Student: The target is the stress response translation initiation inhibitor YciH: MNHRLVYSTDHGDERRREGASAALETEARPSPDGIVRVSREKTGRRGKTVTVVRGLGGNLASIAADLRKRCGTGGTAKDGVIEIQGDHADRVVARLQEQGHQVKRSGG
The starting design is a 93-residue minibinder: SIEDFDLDTFEESVSGMVRFRRIRRRLRRLLRRAKRTVVLSRRRRRLLEDLQDDFQDAWEAAGGADAEADALSPAQIRLQERFEDRLERILFQ

Predicted complex (target, then binder):
């Protein structure tokens, strides 16, 4: 009788993929010219001022969390756009420049 | 925008201003329940937008925008409590 026992309990060290998938789903593509654009805009029925960041690549949720903490306010990261409540364009530009981005003020 | 308004976006927009741990936990539970059970009519969305705006104004007036402060004042805690109470009324009453 021929008897053979074979394990297949190894072997791929494939663990890295599962932990990374959520991060990949949140990464945005940067604008084609590599310039991040920050503007003051009005939103909602009351016309509240928000600071809007467009053209930023990478993990927007993480960057938005940093900007919320830096500005001490609320904000969202959705559909490739970060909105920070209030008029914080200067602080947002400075912080993004500290992180190495090319940043322009845009809009009025 | 009101047509793109949903509870996930709402939660994110206020999360930086709800920093007291007990209230943040209750907020998370309340919104999880609402996502399963509540239909967001146009009126309810409008009331939530108003709540967000009112909360932002009160938060800024209470010094919440000071990025160097880690400790919450009693006024800032009370703001979060009033925010949660109003949110619950909008969603469930």
What is the site like?

Tutor: One side is a basic target loop carrying Arg45 and Arg46, with Lys48 nearby, facing acidic residues on the binder's third helix. The binder's first helix meets the target stretch from Thr73 to Ala77, and both helices reach the target's Gln85. The structures and effects on binding all come from computation, without any assay. Each mutant is compared with the template, the best design so far.

Student: What about changing the binder's aspartate 4 to asparagine, glutamine 52 to asparagine and aspartate 54 to leucine?

Tutor: Asp4 makes a backbone hydrogen bond to target Lys78, Gln52 grazes target Gln85, and Asp54 forms a salt bridge with target Arg46. Predicted affinity decreases, and no reliable pose emerges. Losing the salt bridge may contribute.

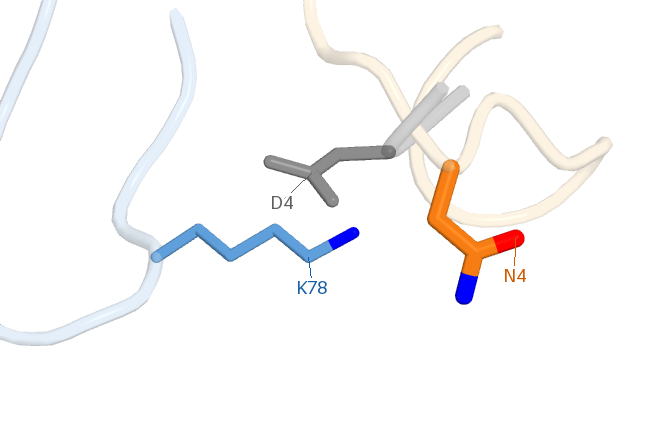
Aspartate 4 to asparagine near target Lys78, with the old side chain gray, the new one orange and target residues blue. Each close-up shows one of several predicted models, with close polar atoms joined by dashes; the discussion ignores those that don't recur across predictions.

Student: And arginine 46 to aspartate, glutamate 49 to alanine and glycine 64 to leucine?

Tutor: The binder's Arg46 lies against target Arg45 despite their like charges, Glu49 pairs with that arginine, and Gly64 brushes target Gly72. The modelled interface deteriorates. Asp46 gains a salt bridge to Arg45, but Ala49 and Leu64 make no lasting contact, so the new pairing may merely replace the old.

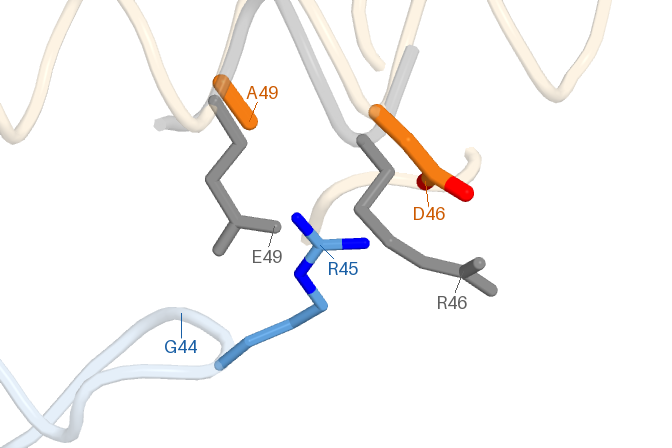
Arginine 46 to aspartate and glutamate 49 to alanine, with target Gly44 and Arg45.

Student: Glutamate 12 to leucine, glycine 16 to lysine and glutamine 56 to tyrosine?

Tutor: On the target, Glu12 rests on Thr76 and hydrogen-bonds to Ala77's backbone, Gly16 skims Thr73 and Gly74, and Gln56 lies against Gln85. Predicted binding is greatly reduced, with no dependable pose. A lysine may not fit where glycine sat.

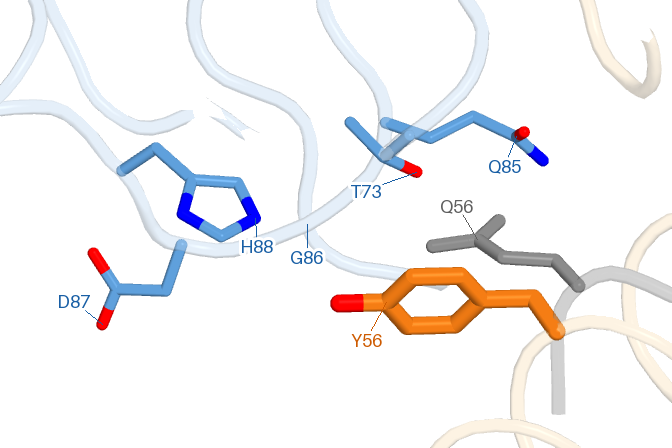
Glutamine 56 to tyrosine, with target Thr73 and Gln85 through His88.

Student: Suppose glutamate 12 to leucine and glutamine 56 to tyrosine come with methionine 17 to serine instead?

Tutor: Met17 sits against target Thr73. This mutant is predicted to impair binding. The pose shifts, and Tyr56 touches target Gln85 and bonds to Gly74's backbone, while Leu12 and Ser17 hardly reach the target. The first helix seems to lose its grip.

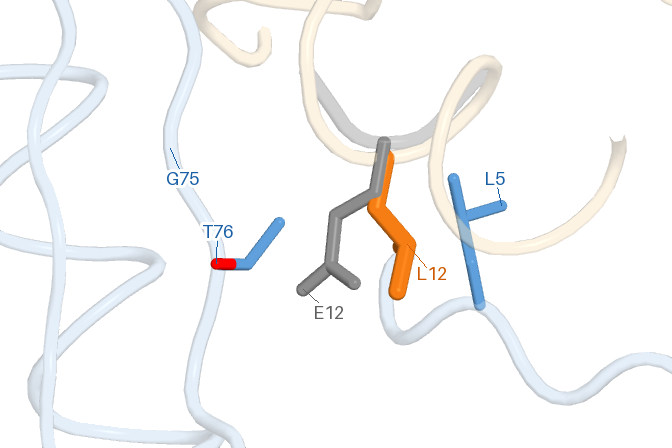
Glutamate 12 to leucine near target Gly75 and Thr76, with the old binder overlaid on the new pose.

Student: What of glutamate 12 to lysine, aspartate 53 to tryptophan and aspartate 54 to tyrosine?

Tutor: Glu12 holds target Thr76 and Ala77, Asp53 leans on target Arg46 and Lys48, and Asp54 pairs with that arginine. Predicted affinity decreases sharply, and the pose becomes uncertain. Shedding acids and adding a lysine probably suits this basic surface poorly.

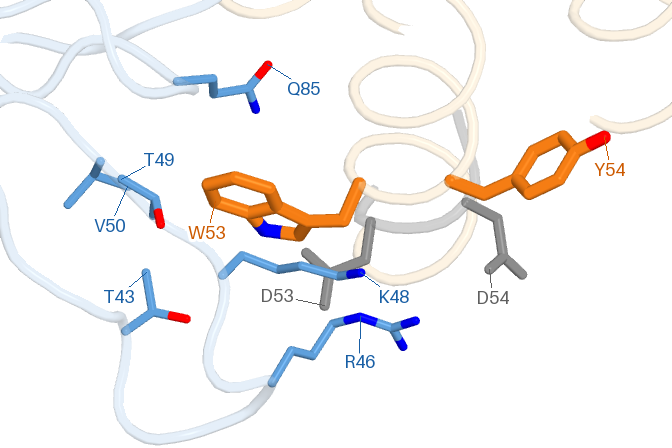
Aspartate 53 to tryptophan and aspartate 54 to tyrosine, near target Arg46 and Lys48.

Student: Glutamate 49 to tyrosine, aspartate 50 to asparagine and alanine 65 to lysine?

Tutor: Both acids form salt bridges with target Arg45, and Asp50 also with target Arg46. Ala65, in a loop, grazes target Cys71, Gly72 and Arg91. The set is predicted to diminish binding severely, leaving no trustworthy pose, plausibly because the arginines lose their partners.

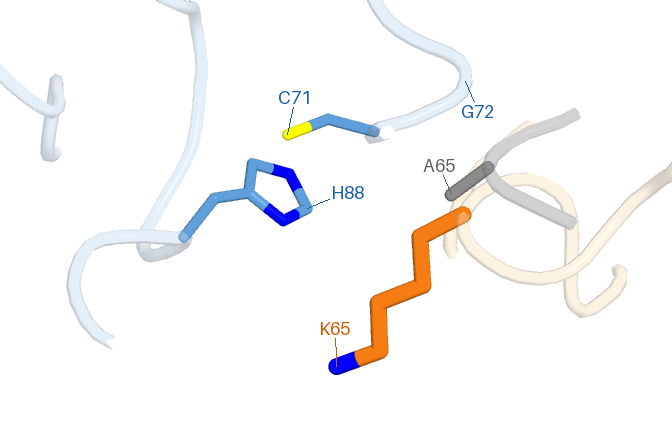
Alanine 65 to lysine, with target Cys71, Gly72 and His88.

Student: How about serine 13 to tryptophan, glutamine 52 to asparagine and glutamine 56 to tyrosine?

Tutor: All three meet target Gln85: Ser13 through a backbone hydrogen bond, Gln52 lightly, Gln56 by packing. The modelled interface improves greatly, and this becomes the template. Trp13 spreads over target Val50, Gly75, Thr76, Glu83 and Gln85, bonding to Gly75's backbone and to Gln85. Asn52 also bonds to Gln85, and Tyr56 covers it and Gly86. Broad rings likely suit a surface that glycines leave open, though the credit is shared.

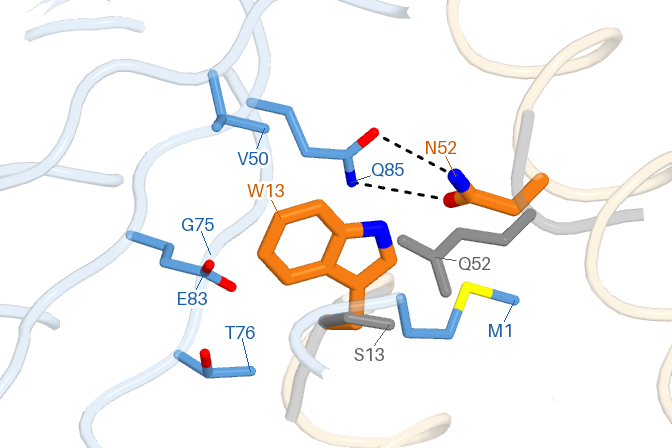
Serine 13 to tryptophan and glutamine 52 to asparagine, near target Val50, Gly75, Thr76, Glu83 and Gln85.

Student: What if we take tryptophan 13 to serine, tyrosine 56 to glutamine and aspartate 70 to glycine?

Tutor: The rings make the contacts just described, while Asp70 has no regular partner. Predicted binding is reduced. Ser13 keeps only the backbone bond to target Gly75, and Gln56 touches only Gln85, suggesting that one or both rings matter.

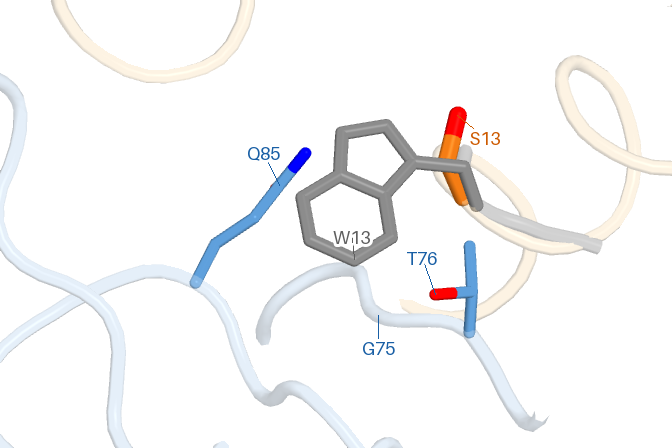
Tryptophan 13 to serine near target Gly75, Thr76 and Gln85, with the old binder overlaid on the new pose.

Student: Glutamate 12 to asparagine, tryptophan 13 to tyrosine and tyrosine 56 to glutamate?

Tutor: In this template Glu12 also pairs with target Arg68, beside the patch under Trp13, and Tyr56 covers target Gln85 and Gly86. Predicted affinity decreases. Asn12 makes just a backbone bond to target Gly75, and Tyr13 bonds to Glu83 but misses Val50. Glu56 gains a salt bridge with target Lys48, apparently too little to offset the losses.

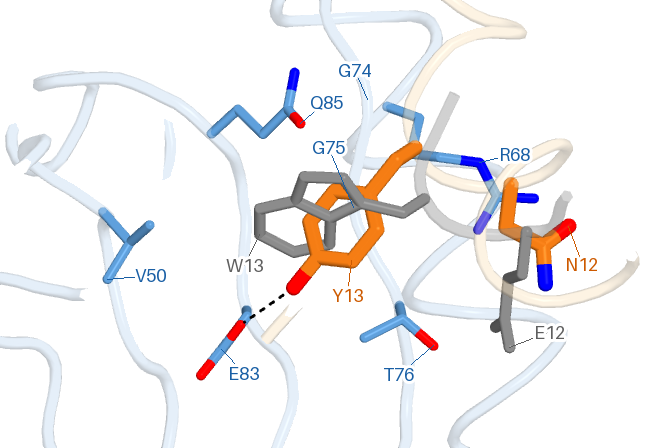
Tryptophan 13 to tyrosine and glutamate 12 to asparagine, near target Val50, Arg68, Thr76 and Glu83.

Student: Methionine 17 to leucine alone?

Tutor: Met17 rests on target Thr73. Predicted binding is essentially unchanged, and the template stays. Leu17 makes the same contact, so either hydrophobic side chain seems adequate.

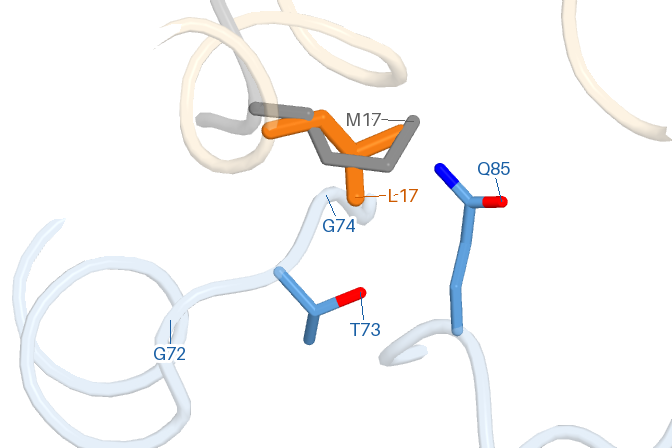
Methionine 17 to leucine, with target Gly72, Thr73, Gly74 and Gln85.

Student: Arginine 19 to glutamine, asparagine 52 to glutamine and tyrosine 56 to glutamate?

Tutor: Arg19 skims target Arg68, Lys69, Gly72 and Thr73, while Asn52 and Tyr56 both engage target Gln85. The modelled interface deteriorates badly, without a credible pose. Disturbing both of these partners of Gln85 may be responsible.

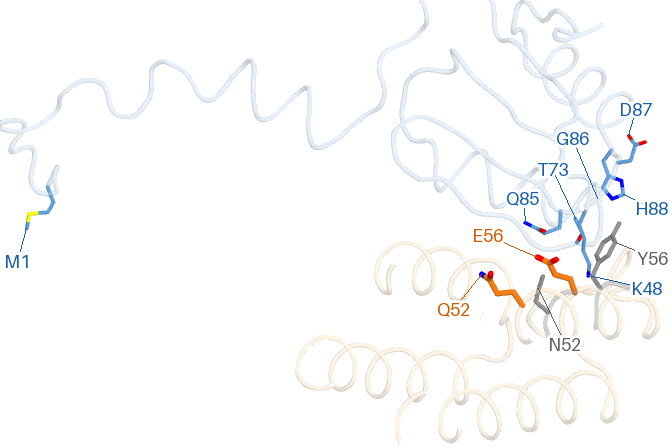
Tyrosine 56 to glutamate and asparagine 52 to glutamine, near target Lys48, Gln85 and Gly86.

Student: And just glutamate 49 to aspartate?

Tutor: Glu49 lies along target Arg45, forming a salt bridge and bonding to its backbone. The substitution is predicted to impair binding. Asp49 retains only the salt bridge, so glutamate's extra reach appears to matter beyond its charge.

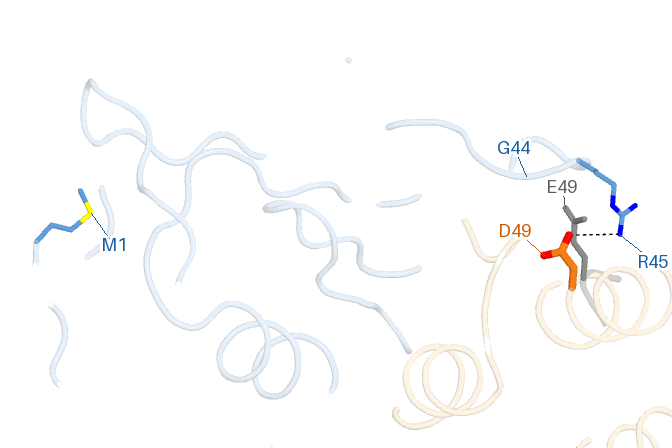
Glutamate 49 to aspartate, near target Gly44 and Arg45.

Student: Leucine 48 to tyrosine, aspartate 57 to asparagine and alanine 65 to glycine?

Tutor: Leu48 has no consistent target contact, Asp57 pairs with target Lys48, and Ala65 brushes target Cys71, Gly72, His88 and Arg91. Predicted affinity decreases steeply, and no convincing pose remains. The contacts cannot single out a cause.

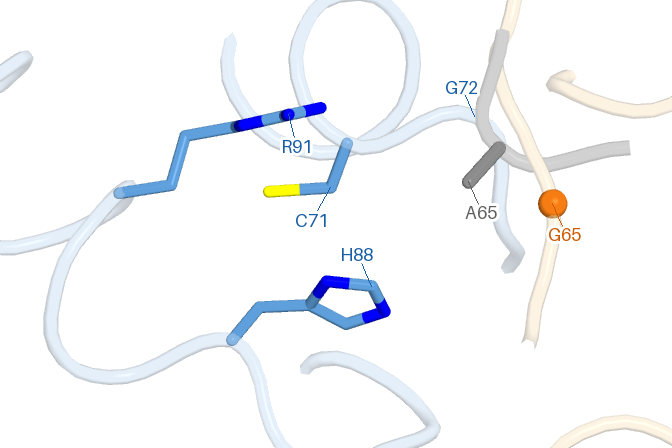
Alanine 65 to glycine, with target Cys71, Gly72, His88 and Arg91.

Student: What about glutamate 12 to methionine, arginine 46 to lysine and glutamate 49 to proline?

Tutor: Glu12 engages target Arg68, Thr76 and Ala77, while the binder's Arg46 and Glu49 flank target Arg45. Predicted binding is reduced. Met12 makes only a backbone bond to target Gly75, and Lys46 and Pro49 lose touch with the target. Proline may also distort the helix.

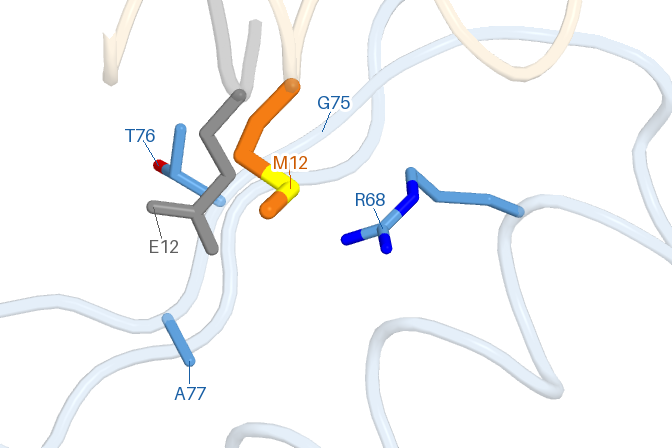
Glutamate 12 to methionine, with target Arg68, Gly75, Thr76 and Ala77.

Student: Glutamate 12 to glutamine, methionine 17 to leucine and tyrosine 56 to lysine?

Tutor: Glu12 has those same partners, Met17 touches target Thr73, and Tyr56 covers Gln85 and Gly86. This combination is predicted to diminish binding greatly. Gln12 keeps target Thr76 and Ala77 but loses the Arg68 salt bridge, and Lys56 touches only Gln85. Since Leu17 alone is tolerated, the lost ring or more positive charge is the likelier cause.

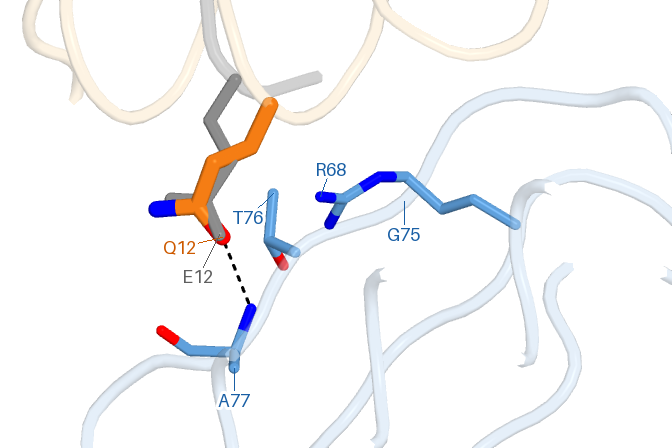
Glutamate 12 to glutamine, with target Arg68, Gly75, Thr76 and Ala77.

Student: Aspartate 53 to phenylalanine, alanine 65 to threonine and glutamate 68 to glutamine?

Tutor: Asp53 pairs with target Arg46 and leans on Lys48, Ala65 only grazes the target, and Glu68 has no stable partner. Predicted affinity increases, making this the template. Phe53 lies against target Thr43, Lys48 and Gln85, while Thr65 meets His88 and makes a backbone hydrogen bond to Arg91. Gln68 stays free, and Tyr56 gains a bond to target His88. The added packing may outweigh the lost salt bridge.

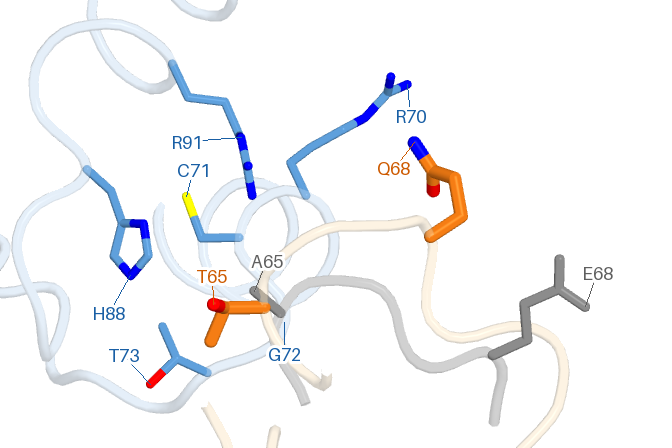
Alanine 65 to threonine and glutamate 68 to glutamine, near target Cys71, Gly72, His88 and Arg91.

Student: Aspartate 57 to asparagine by itself?

Tutor: Asp57 now forms salt bridges with target Arg46 and Lys48. The substitution is predicted to improve binding and joins the template. Asn57 has no persistent contact, but Trp13 gains packing against target Lys48, Gly74 and Gly75. Perhaps releasing the lysine lets it settle against the ring, though the contacts don't fully explain the gain.

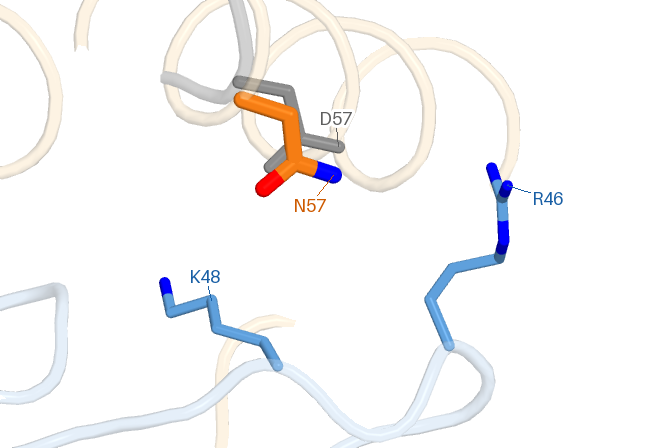
Aspartate 57 to asparagine, with target Arg46 and Lys48.

Student: Tryptophan 59 to serine?

Tutor: Trp59 hydrogen-bonds to the backbone of target Gly72. The modelled interface deteriorates drastically, and no reliable pose survives. Serine probably cannot reach that far, and losing the ring may also loosen the binder's fold.

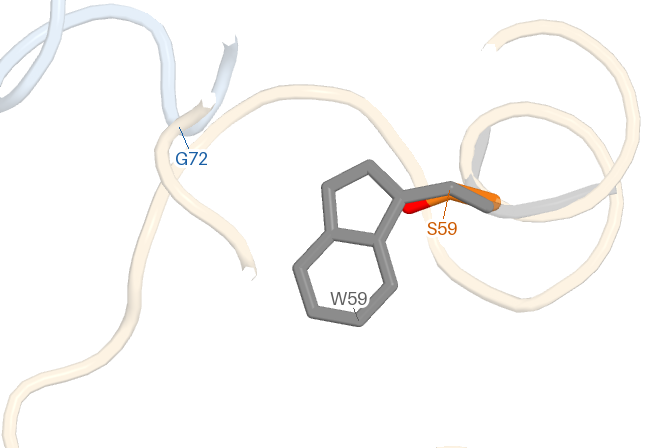
Tryptophan 59 to serine near target Gly72, with the mutant overlaid on the template's pose.

Student: Which design is best overall?

Tutor: The template carrying Trp13, Asn52, Phe53, Tyr56, Asn57, Thr65 and Gln68. Its interface is modelled with confidence, and predicted binding is greatly improved over the start. Its sequence is: SIEDFDLDTFEEWVSGMVRFRRIRRRLRRLLRRAKRTVVLSRRRRRLLEDLNFDFYNAWEAAGGTDAQADALSPAQIRLQERFEDRLERILFQ

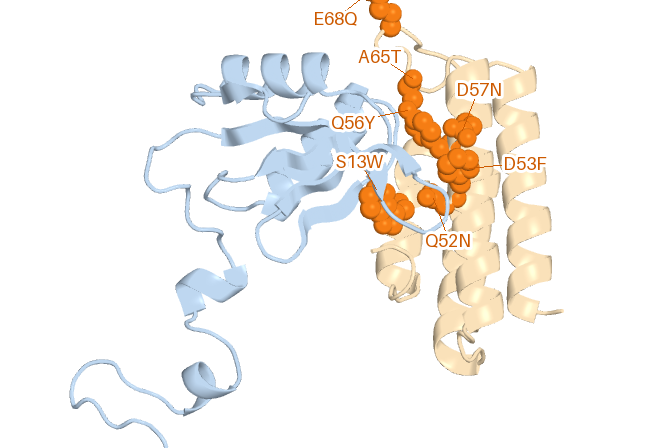
The final complex, with the target pale blue, the binder pale orange and side chains that differ from the start as orange spheres.

Student: So what does this target want from a binder?

Tutor: The predictions favor aromatic rings around target Gln85 and Lys48, namely Trp13, Phe53 and Tyr56, with Asn52 supplying hydrogen bonds and Thr65 meeting target His88 and Arg91. These arrive in groups, so their individual shares are uncertain. Trp59 should stay by target Gly72, and methionine or leucine serves at 17.

They also favor acids facing target Arg45 and Arg46: glutamate specifically at 49 and, on less direct evidence, Asp50 and Asp54. Every mutant replacing Glu12 fares worse, though none changes it alone. Avoid shrinking the rings, stripping those acids or adding lysines at the interface. Yet not every salt bridge deserves keeping: with the rings in place, neutral asparagine at 57 is predicted to bind better than aspartate.